Designing an antibody against a HicA family toxin

The surface this antibody covers spans several strands of the target, a neighbouring helix and nearby loops, and mixes charged side chains with aromatic and aliphatic ones. The target is a bacterial HicA family toxin from a type II toxin-antitoxin system.

Target sequence: MKAREFDSVVAKFRMETRHGRDLHAWLTYEGKVLVRTKRSGGRDDHPKDLVRSQLKLDEQQLHAAIRCTFGREDYLAHLRKKGII

The binder is an antibody Fv with a heavy chain (HC) and a light chain (LC).

Starting design: VH: EVQLVESGPALVKPTQTLTLTCSFSGFSVLTDIVELSWIRQPPGKALEWLALIELGADPDYITYSSSLKTRLTISKDTSKSQVVLTMTNMDPVDTATYYCARVEFLAPTYSNYFGLWGRGTLVTVSS VL: QPVLTQPPSASGTPGQRVTISCSGSSSNIGLGAVSWYQQVPGTAPKLLIYGNSKRPSGVPDRFSGSKSATSASLAISGLQSEDEADYYCAAEDESESFVFVFGGGTKLTVL

Modelled complex:
Amino acid sequence: MKAREFDSVVAKFRMETRHGRDLHAWLTYEGKVLVRTKRSGGRDDHPKDLVRSQLKLDEQQLHAAIRCTFGREDYLAHLRKKGII
Amino acid sequence: EVQLVESGPALVKPTQTLTLTCSFSGFSVLTDIVELSWIRQPPGKALEWLALIELGADPDYITYSSSLKTRLTISKDTSKSQVVLTMTNMDPVDTATYYCARVEFLAPTYSNYFGLWGRGTLVTVSS
Amino acid sequence: QPVLTQPPSASGTPGQRVTISCSGSSSNIGLGAVSWYQQVPGTAPKLLIYGNSKRPSGVPDRFSGSKSATSASLAISGLQSEDEADYYCAAEDESESFVFVFGGGTKLTVL
């Protein structure tokens, strides 16, 4: 997973971020942190399966978040269906 | 209620491999963000962080103390509600109380901290 | 060699205010937040302060924490005999990889 693809998903979901050595991202909903993930600060490939697992997504959903119109509202609905919300 | 209970041998010989188990209950690894850590404390000395594992991640998300990483392996078996730490080549300086702790996350300040601790288990390495 | 530096001891009399310092660096306290732990001898550590200054439920408001640049401070006002314990600061450190670091601990004696 490229850093640009990671950043695109973070933007679509409107996740909060914090820079350090790594770029940390998390989603807060109604005062609760629901998910979090991170990438290295470099341009190297990031472990796609770990990011996908931390975001609670399947492969098709992650692809749609990167390439298509799977956005924040779709994501929140998905998290509600999984009982996370 | 959330609980963490450490178990393992009270005594090991030098060069042996230590295996410690943290049994956890009272939280959902499917719906909650849960990270567990191992921390040790030699008698009369400071706390030292050893390792962290995220229970809900696949593949595993794991971090180790940089000074000890070649001796440490952390793993999980969520079907048994357990996290396991192994530490190879034990030495008398590794005599310590070993704690399991739950790592909690505060946002937006961005802070990870040890919100819940087990009671610890003393491991003595014979001299 | 703890990465975070604390005084090895502190003392006070009941009713006094005592502070315990925690000195770190730009790779730990300078990047993130500090937590503090109280350890009564023979027991496990207990969370006292998180997020620099927040108290978990059950911790009295006479315990307070603060951070400035790469240092943190724990203050105990209205000192009581039950406050006699060891106190540890902790922070994440990102100098090489993501790890946690602890201070060397401060033994607080109530006179």

All structures and outcomes here are predicted by computation, and none is measured in a laboratory. Numbering runs sequentially along each chain. Binder residues carry HC or LC, and all others belong to the target. Each candidate is built from and compared with the template, the best design so far.

Q: What happens with glutamine in place of HC Thr31 and aspartate in place of HC Asn112? The threonine, in CDR-H1, grazes target Lys82, Gly83 and Ile84, while the asparagine, in CDR-H3, hydrogen bonds to Arg36.

A: The modelled interface deteriorates sharply. HC Asp112 forms a salt bridge with Arg36, and others appear at Lys32 and Arg18, but HC Gln31 remains peripheral and LC Leu31 loses its backbone hydrogen bond to Arg18. Extra charge pairs evidently do not guarantee a better design.

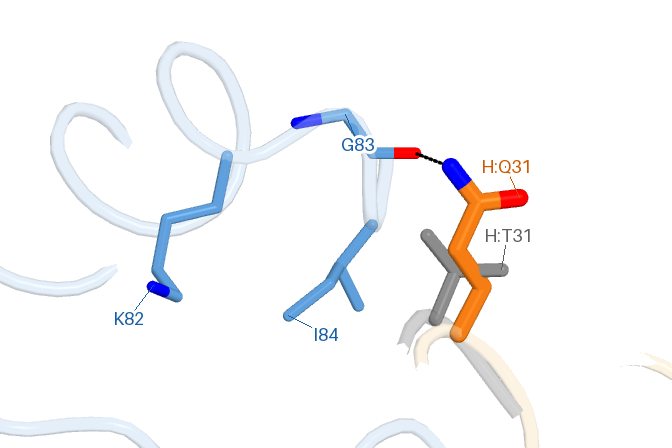
Glutamine replaces HC Thr31 near target Lys82, Gly83 and Ile84, with the old side chain gray, the new one orange and target residues blue. Only one of the repeated predictions is pictured each time, with dashes for its possible hydrogen bonds; a bond that most other predictions lack is treated as absent in the text.

Q: How about arginine in place of the same HC Thr31, with glycine in place of HC Asp58, a CDR-H2 residue that makes a backbone hydrogen bond to target Ser53?

A: The modelled interface deteriorates greatly, and no reliable binding pose emerges. Arginine may be repelled by Lys82, or glycine may loosen the loop.

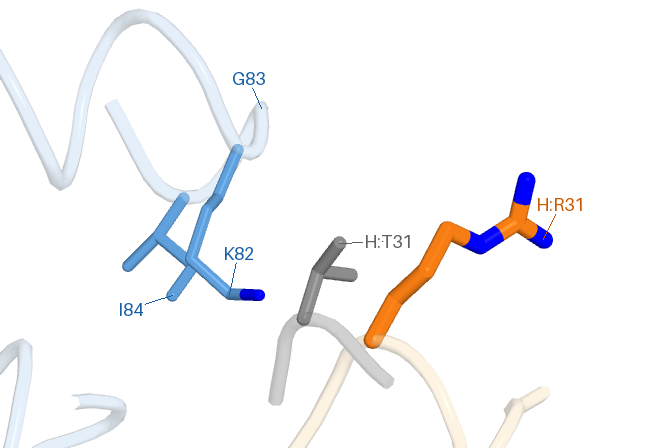
Arginine replaces HC Thr31 near target Lys82, Gly83 and Ile84, overlaid on the template's pose.

Q: What comes of lysine in place of HC Ala107 and valine in place of LC Phe98? The alanine, in CDR-H3, rests against target Trp26, and the phenylalanine, in CDR-L3, has no consistent target contact.

A: Here the modelled interface deteriorates severely, leaving the antibody's placement uncertain. A long, charged lysine may not fit where a methyl group meets the tryptophan, though the valine could also contribute.

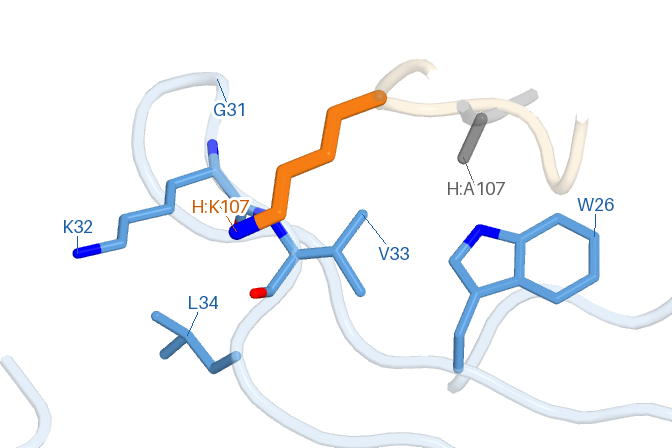
Lysine replaces HC Ala107 near target Trp26, Lys32, Val33 and Leu34, overlaid on the template's pose.

Q: Suppose we put arginine in place of HC Pro59 and aspartate in place of HC Tyr110? The proline lies against Asp49 and Leu50 of the target helix. The CDR-H3 tyrosine covers Arg18, His24 and Trp26 and hydrogen bonds to His24.

A: A large deterioration of the modelled interface follows, with no dependable pose. Both changes put charge where a ring provided packing, a plausible cost at either site.

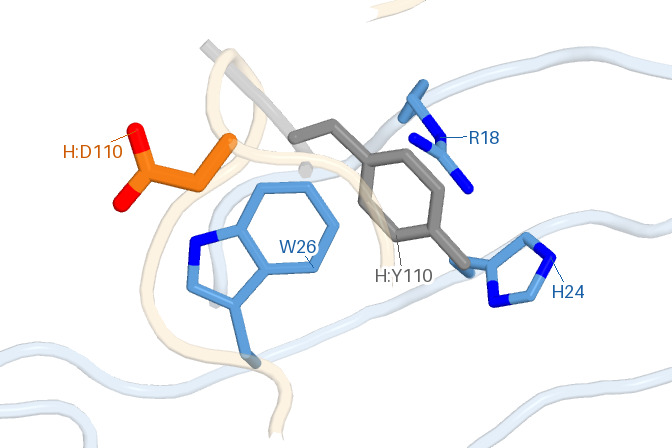
Aspartate replaces HC Tyr110 beside target Arg18, His24 and Trp26.

Q: What about glutamate in place of HC Asp58 and phenylalanine in place of HC Tyr61? In CDR-H2, the aspartate makes its backbone bond to target Ser53, and the tyrosine leans on Lys38 and Leu50.

A: The modelled interface deteriorates markedly. Both new residues keep the old contacts, so these offer no explanation. Even an added methylene and a missing hydroxyl can together be costly.

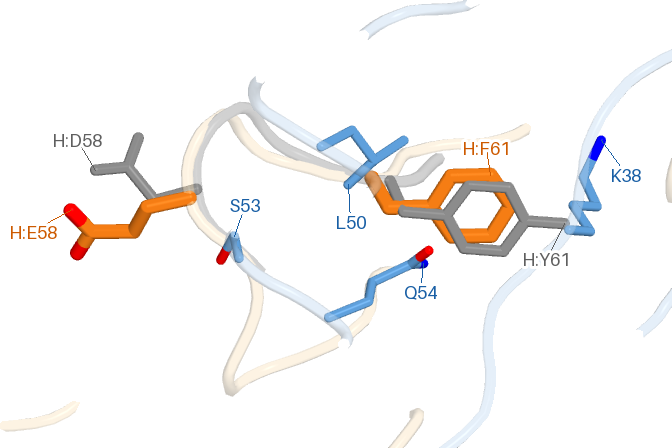
Phenylalanine replaces HC Tyr61 and glutamate replaces HC Asp58 near target Lys38, Leu50, Ser53 and Gln54.

Q: What is the effect of leucine in place of HC Pro59, which sits on target Asp49 and Leu50, and aspartate in place of LC Glu96, which brushes Arg21 from CDR-L3?

A: The modelled interface improves, and this candidate becomes the template. HC Leu59 keeps the packing and adds a backbone hydrogen bond to Ser53. HC Ala57 and HC Asp58 also gain bonds to Ser53, and the latter forms a salt bridge with Arg52. Unlike proline, leucine has a backbone NH and allows more movement, which may help the loop settle against the helix. LC Asp96 still only brushes Arg21, and its share is unknown.

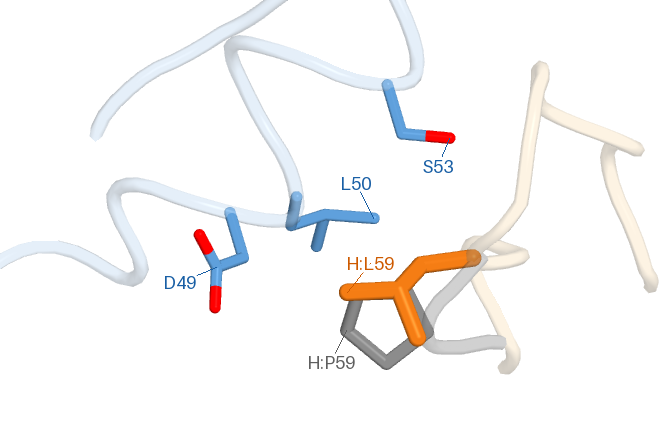
Leucine replaces HC Pro59 beside target Asp49, Leu50 and Ser53.

Q: How does the design fare with leucine in place of HC Asp58 and isoleucine in place of LC Leu31? The aspartate now engages target Arg52 and Ser53, and the CDR-L1 leucine makes a backbone hydrogen bond to Arg18.

A: The modelled interface deteriorates substantially. Both backbone bonds survive, but HC Leu58 cannot form the salt bridge or side-chain hydrogen bond, and HC Ala57 releases Ser53. Losing these polar contacts with little in return may be the cause.

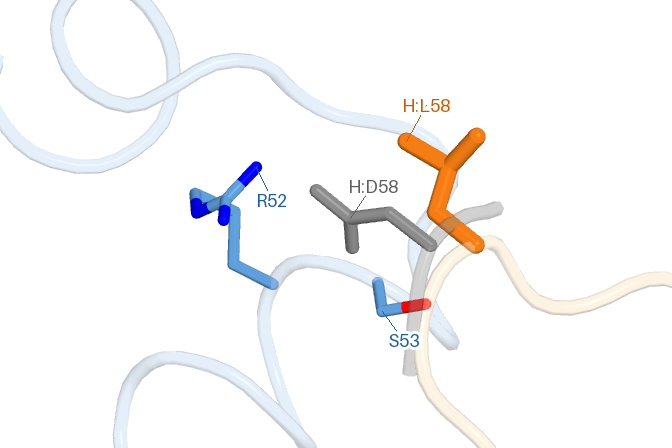
Leucine replaces HC Asp58 beside target Arg52 and Ser53.

Q: What follows from glutamine in place of both HC Phe105 and HC Tyr110? The CDR-H3 phenylalanine nestles against target Trp26, Val33 and Arg36, and the tyrosine against Arg18, His24 and Trp26.

A: The modelled interface deteriorates heavily. HC Gln105 hydrogen bonds to Arg36, but HC Gln110 merely skims Arg18, and the light chain loses bonds to that arginine. Neither glutamine covers Trp26, suggesting that flexible amides are poor substitutes for broad rings here.

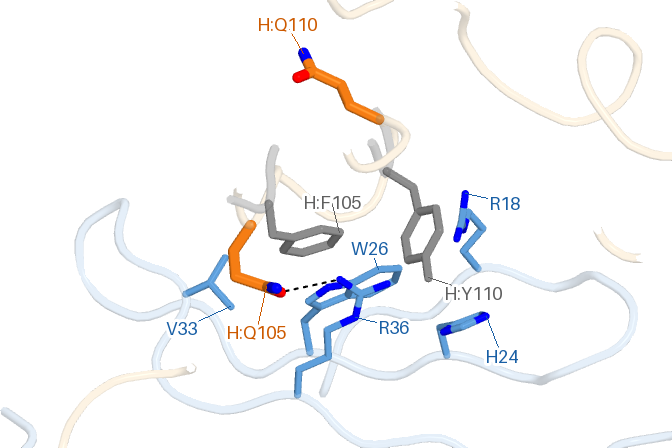
Glutamines replace HC Phe105 and HC Tyr110 near target Arg18, His24, Trp26, Val33 and Arg36.

Q: And glutamine in place of HC Glu35, with asparagine in place of LC Gly32? The CDR-H1 glutamate has a salt bridge with target Arg36, while the CDR-L1 glycine hardly reaches Arg18.

A: This time the modelled interface improves, and both changes enter the template. LC Asn32 hydrogen bonds to Arg18, whereas HC Gln35 only grazes Arg36 and some backbone bonds to Ser53 disappear. The new bond may help, as may avoiding the cost of stripping water from a charged glutamate. In this combination the salt bridge is dispensable.

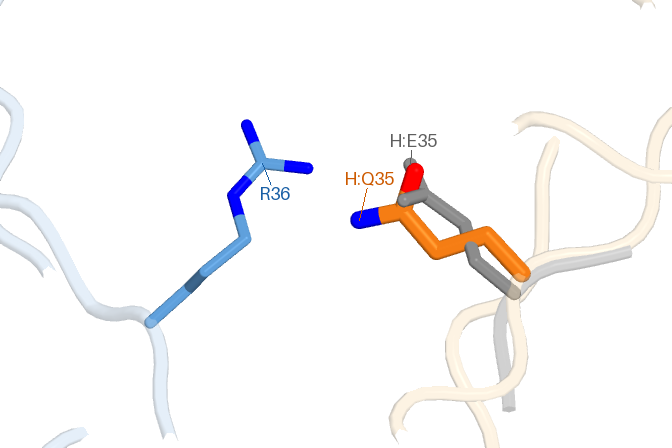
Glutamine replaces HC Glu35 beside target Arg36.

Q: What if we use glutamate in place of HC Leu59 and arginine in place of HC Tyr110? The leucine touches target Asp49, Leu50 and Ser53. The tyrosine covers its usual patch and now hydrogen bonds to both His24 and Arg36.

A: The result is a steep deterioration of the modelled interface. Packing persists, but HC Glu59 lies near negative Asp49 and HC Arg110 near positive Arg18. Like-charge repulsion and the loss of the tyrosine's hydrogen bonds are likely contributors.

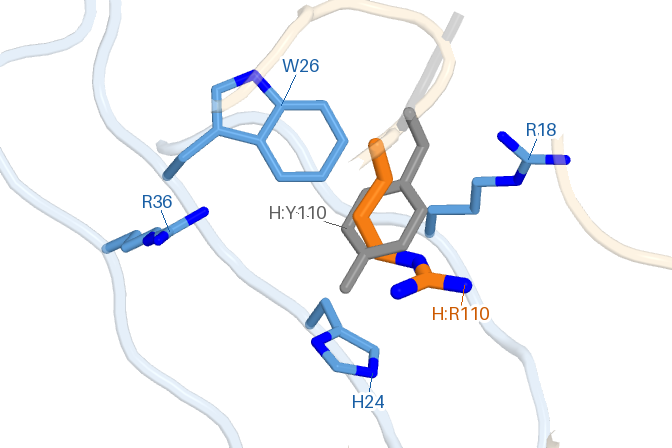
Arginine replaces HC Tyr110 near target Arg18, His24, Trp26 and Arg36.

Q: Where do leucine in place of HC Ile33 and lysine in place of LC Glu94 lead? The CDR-H1 isoleucine lies along target Val33, Leu34, Val35 and Arg36. The CDR-L3 glutamate pairs with Arg18, touches Gly20 and Arg21, and hydrogen bonds to the Arg21 backbone.

A: The modelled interface deteriorates, though less drastically. HC Leu33 reaches only Val33 and Arg36, and LC Lys94 has no lasting contact. Isoleucine's branching probably fits the strand better, and a positive charge seems unsuited to this arginine-rich patch.

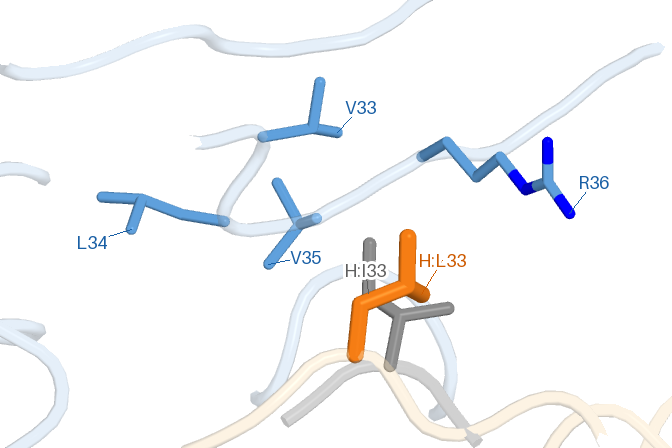
Leucine replaces HC Ile33 along target Val33, Leu34, Val35 and Arg36.

Q: What happens with tryptophan in place of that strand-hugging HC Ile33, and glutamine in place of HC Asp58, the partner of target Arg52 and Ser53?

A: The modelled interface deteriorates by a wide margin. HC Trp33 touches only Arg36, and HC Gln58 makes just a backbone bond to Ser53. The tryptophan may be too bulky to lie along the strand, and the lost salt bridge may add to the cost.

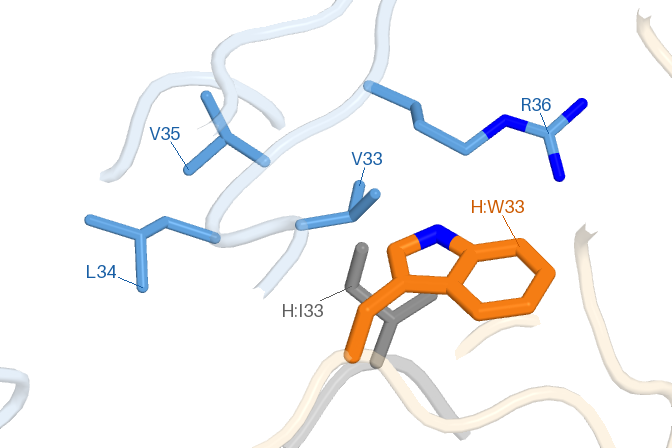
Tryptophan replaces HC Ile33 along target Val33, Leu34, Val35 and Arg36.

Q: How about valine in place of HC Leu30, which skims target Ile84 from CDR-H1, and tyrosine in place of HC Asp58, with its bonds to Arg52 and Ser53?

A: The modelled interface holds about level, so the template stays. HC Val30 gains a backbone hydrogen bond to Lys56. HC Tyr58 spreads over Arg52, Ser53 and Leu57, with hydrogen bonds to Ser53 and the Leu57 backbone. These contacts may offset the missing salt bridge.

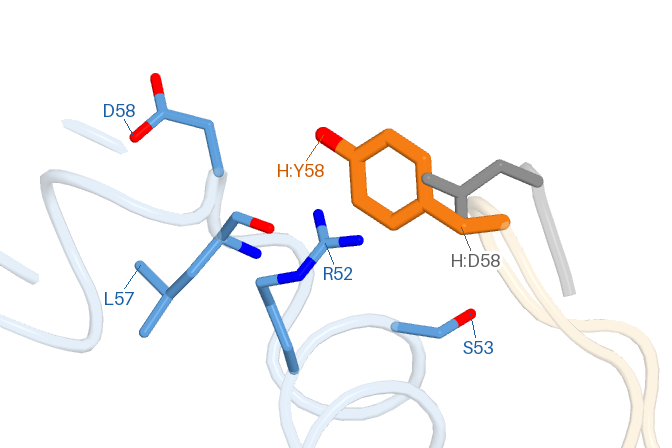
Tyrosine replaces HC Asp58 near target Arg52, Ser53, Leu57 and Asp58.

Q: What comes of valine in place of HC Leu59 and leucine in place of LC Val99? The heavy-chain leucine rests on target Asp49, Leu50 and Ser53, while the CDR-L3 valine has no stable target contact.

A: The modelled interface improves, and both changes are carried forward. HC Val59 keeps its packing on Asp49 and Leu50 and its backbone bond to Ser53. HC Ala57 bonds backbone to backbone with Ser53, HC Val29 bonds to Lys56, and HC Glu54 trades Gln54 for a salt bridge with Lys38. The smaller valine may seat the loop better, although LC Leu99, still without steady contact, could act indirectly.

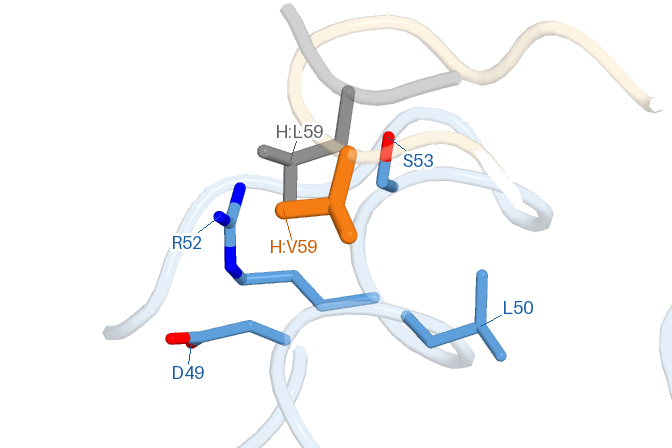
Valine replaces HC Leu59 near target Asp49, Leu50, Arg52 and Ser53.

Q: What about leucine in place of HC Phe105, which packs against target Trp26, Val33 and Arg36, and tyrosine in place of LC Ser95, which makes a backbone hydrogen bond to Arg21 from CDR-L3?

A: The modelled interface deteriorates strongly. HC Leu105 keeps Val33 and Arg36 but misses Trp26, and LC Tyr95 loses the bond to Arg21. Hydrophobicity alone may be insufficient without phenylalanine's reach.

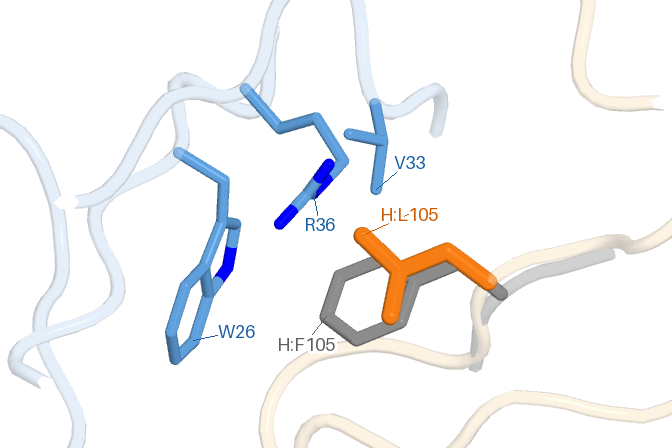
Leucine replaces HC Phe105 near target Trp26, Val33 and Arg36.

Q: And histidine in place of HC Phe105, again with tyrosine in place of LC Ser95, starting from those same contacts?

A: Once more the modelled interface deteriorates sharply. HC His105 touches only Val33, and LC Tyr95 rests on Arg21 without the hydrogen bond. A smaller, polar ring seems a poor match, but the tyrosine shared by both candidates could account for much of either result.

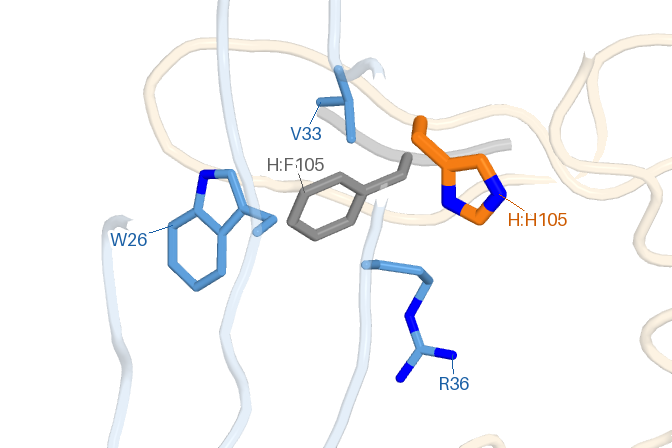
Histidine replaces HC Phe105 near target Trp26, Val33 and Arg36.

Q: What follows from arginine in place of LC Leu31, which has a backbone bond to target Arg18, and aspartate in place of LC Phe98, which has no regular target contact?

A: The modelled interface is essentially unchanged, and the template is kept. LC Arg31 preserves the bond, plausibly because it depends little on the side chain. LC Asp98 gains a backbone bond to Arg21, while LC Glu94 loses one, suggesting a reshuffle with no net benefit.

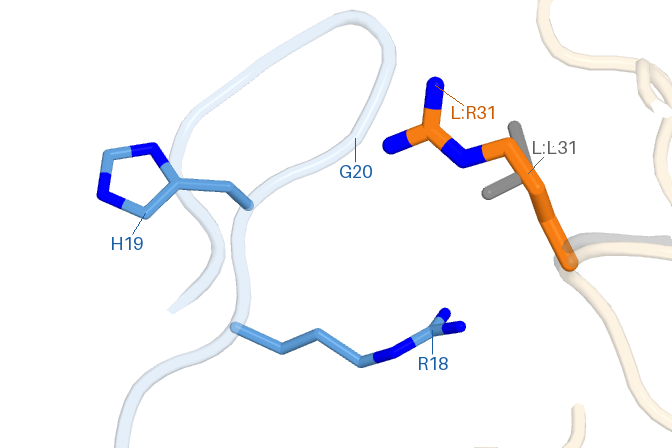
Arginine replaces LC Leu31 near target Arg18, His19 and Gly20.

The best design overall carries HC Gln35, HC Val59, LC Asn32, LC Asp96 and LC Leu99. Its modelled interface is confidently predicted and greatly improved over the start.

Final design: VH: EVQLVESGPALVKPTQTLTLTCSFSGFSVLTDIVQLSWIRQPPGKALEWLALIELGADVDYITYSSSLKTRLTISKDTSKSQVVLTMTNMDPVDTATYYCARVEFLAPTYSNYFGLWGRGTLVTVSS VL: QPVLTQPPSASGTPGQRVTISCSGSSSNIGLNAVSWYQQVPGTAPKLLIYGNSKRPSGVPDRFSGSKSATSASLAISGLQSEDEADYYCAAEDESDSFLFVFGGGTKLTVL

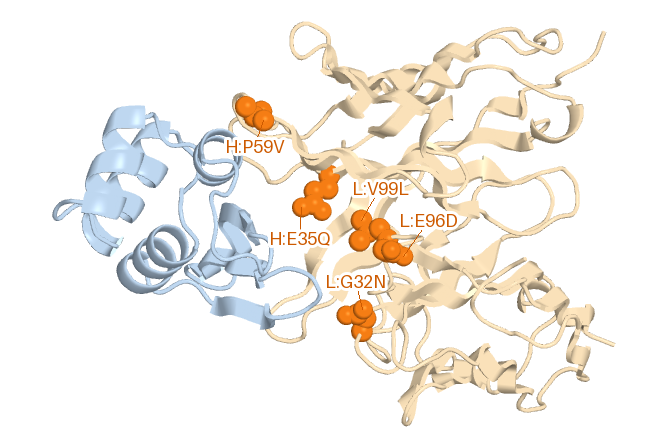
The final complex shows the target in pale blue, the binder in pale orange and side chains differing from the start as orange spheres.

What does this target want? Because changes come in pairs, individual preferences are inferences. On the strands, the predictions favor HC Phe105 and HC Tyr110 around target Trp26, small HC Ala107 beside them, and HC Ile33 along Val33 to Arg36. Neutral HC Gln35 and HC Asn112 suffice near Arg36.

At the helix, they favor a compact hydrophobic residue with a free backbone NH at HC position 59, retention of HC Tyr61, and aspartate at HC position 58 for Arg52, with tyrosine a possible alternative. Around Arg18 and Arg21, they favor hydrogen-bonding partners such as LC Asn32, LC Glu94 and LC Ser95.

The predictions argue against charges at HC positions 59, 107 and 110, lysine at LC position 94, extra bulk at HC position 33, and giving up the aromatic cover over Trp26.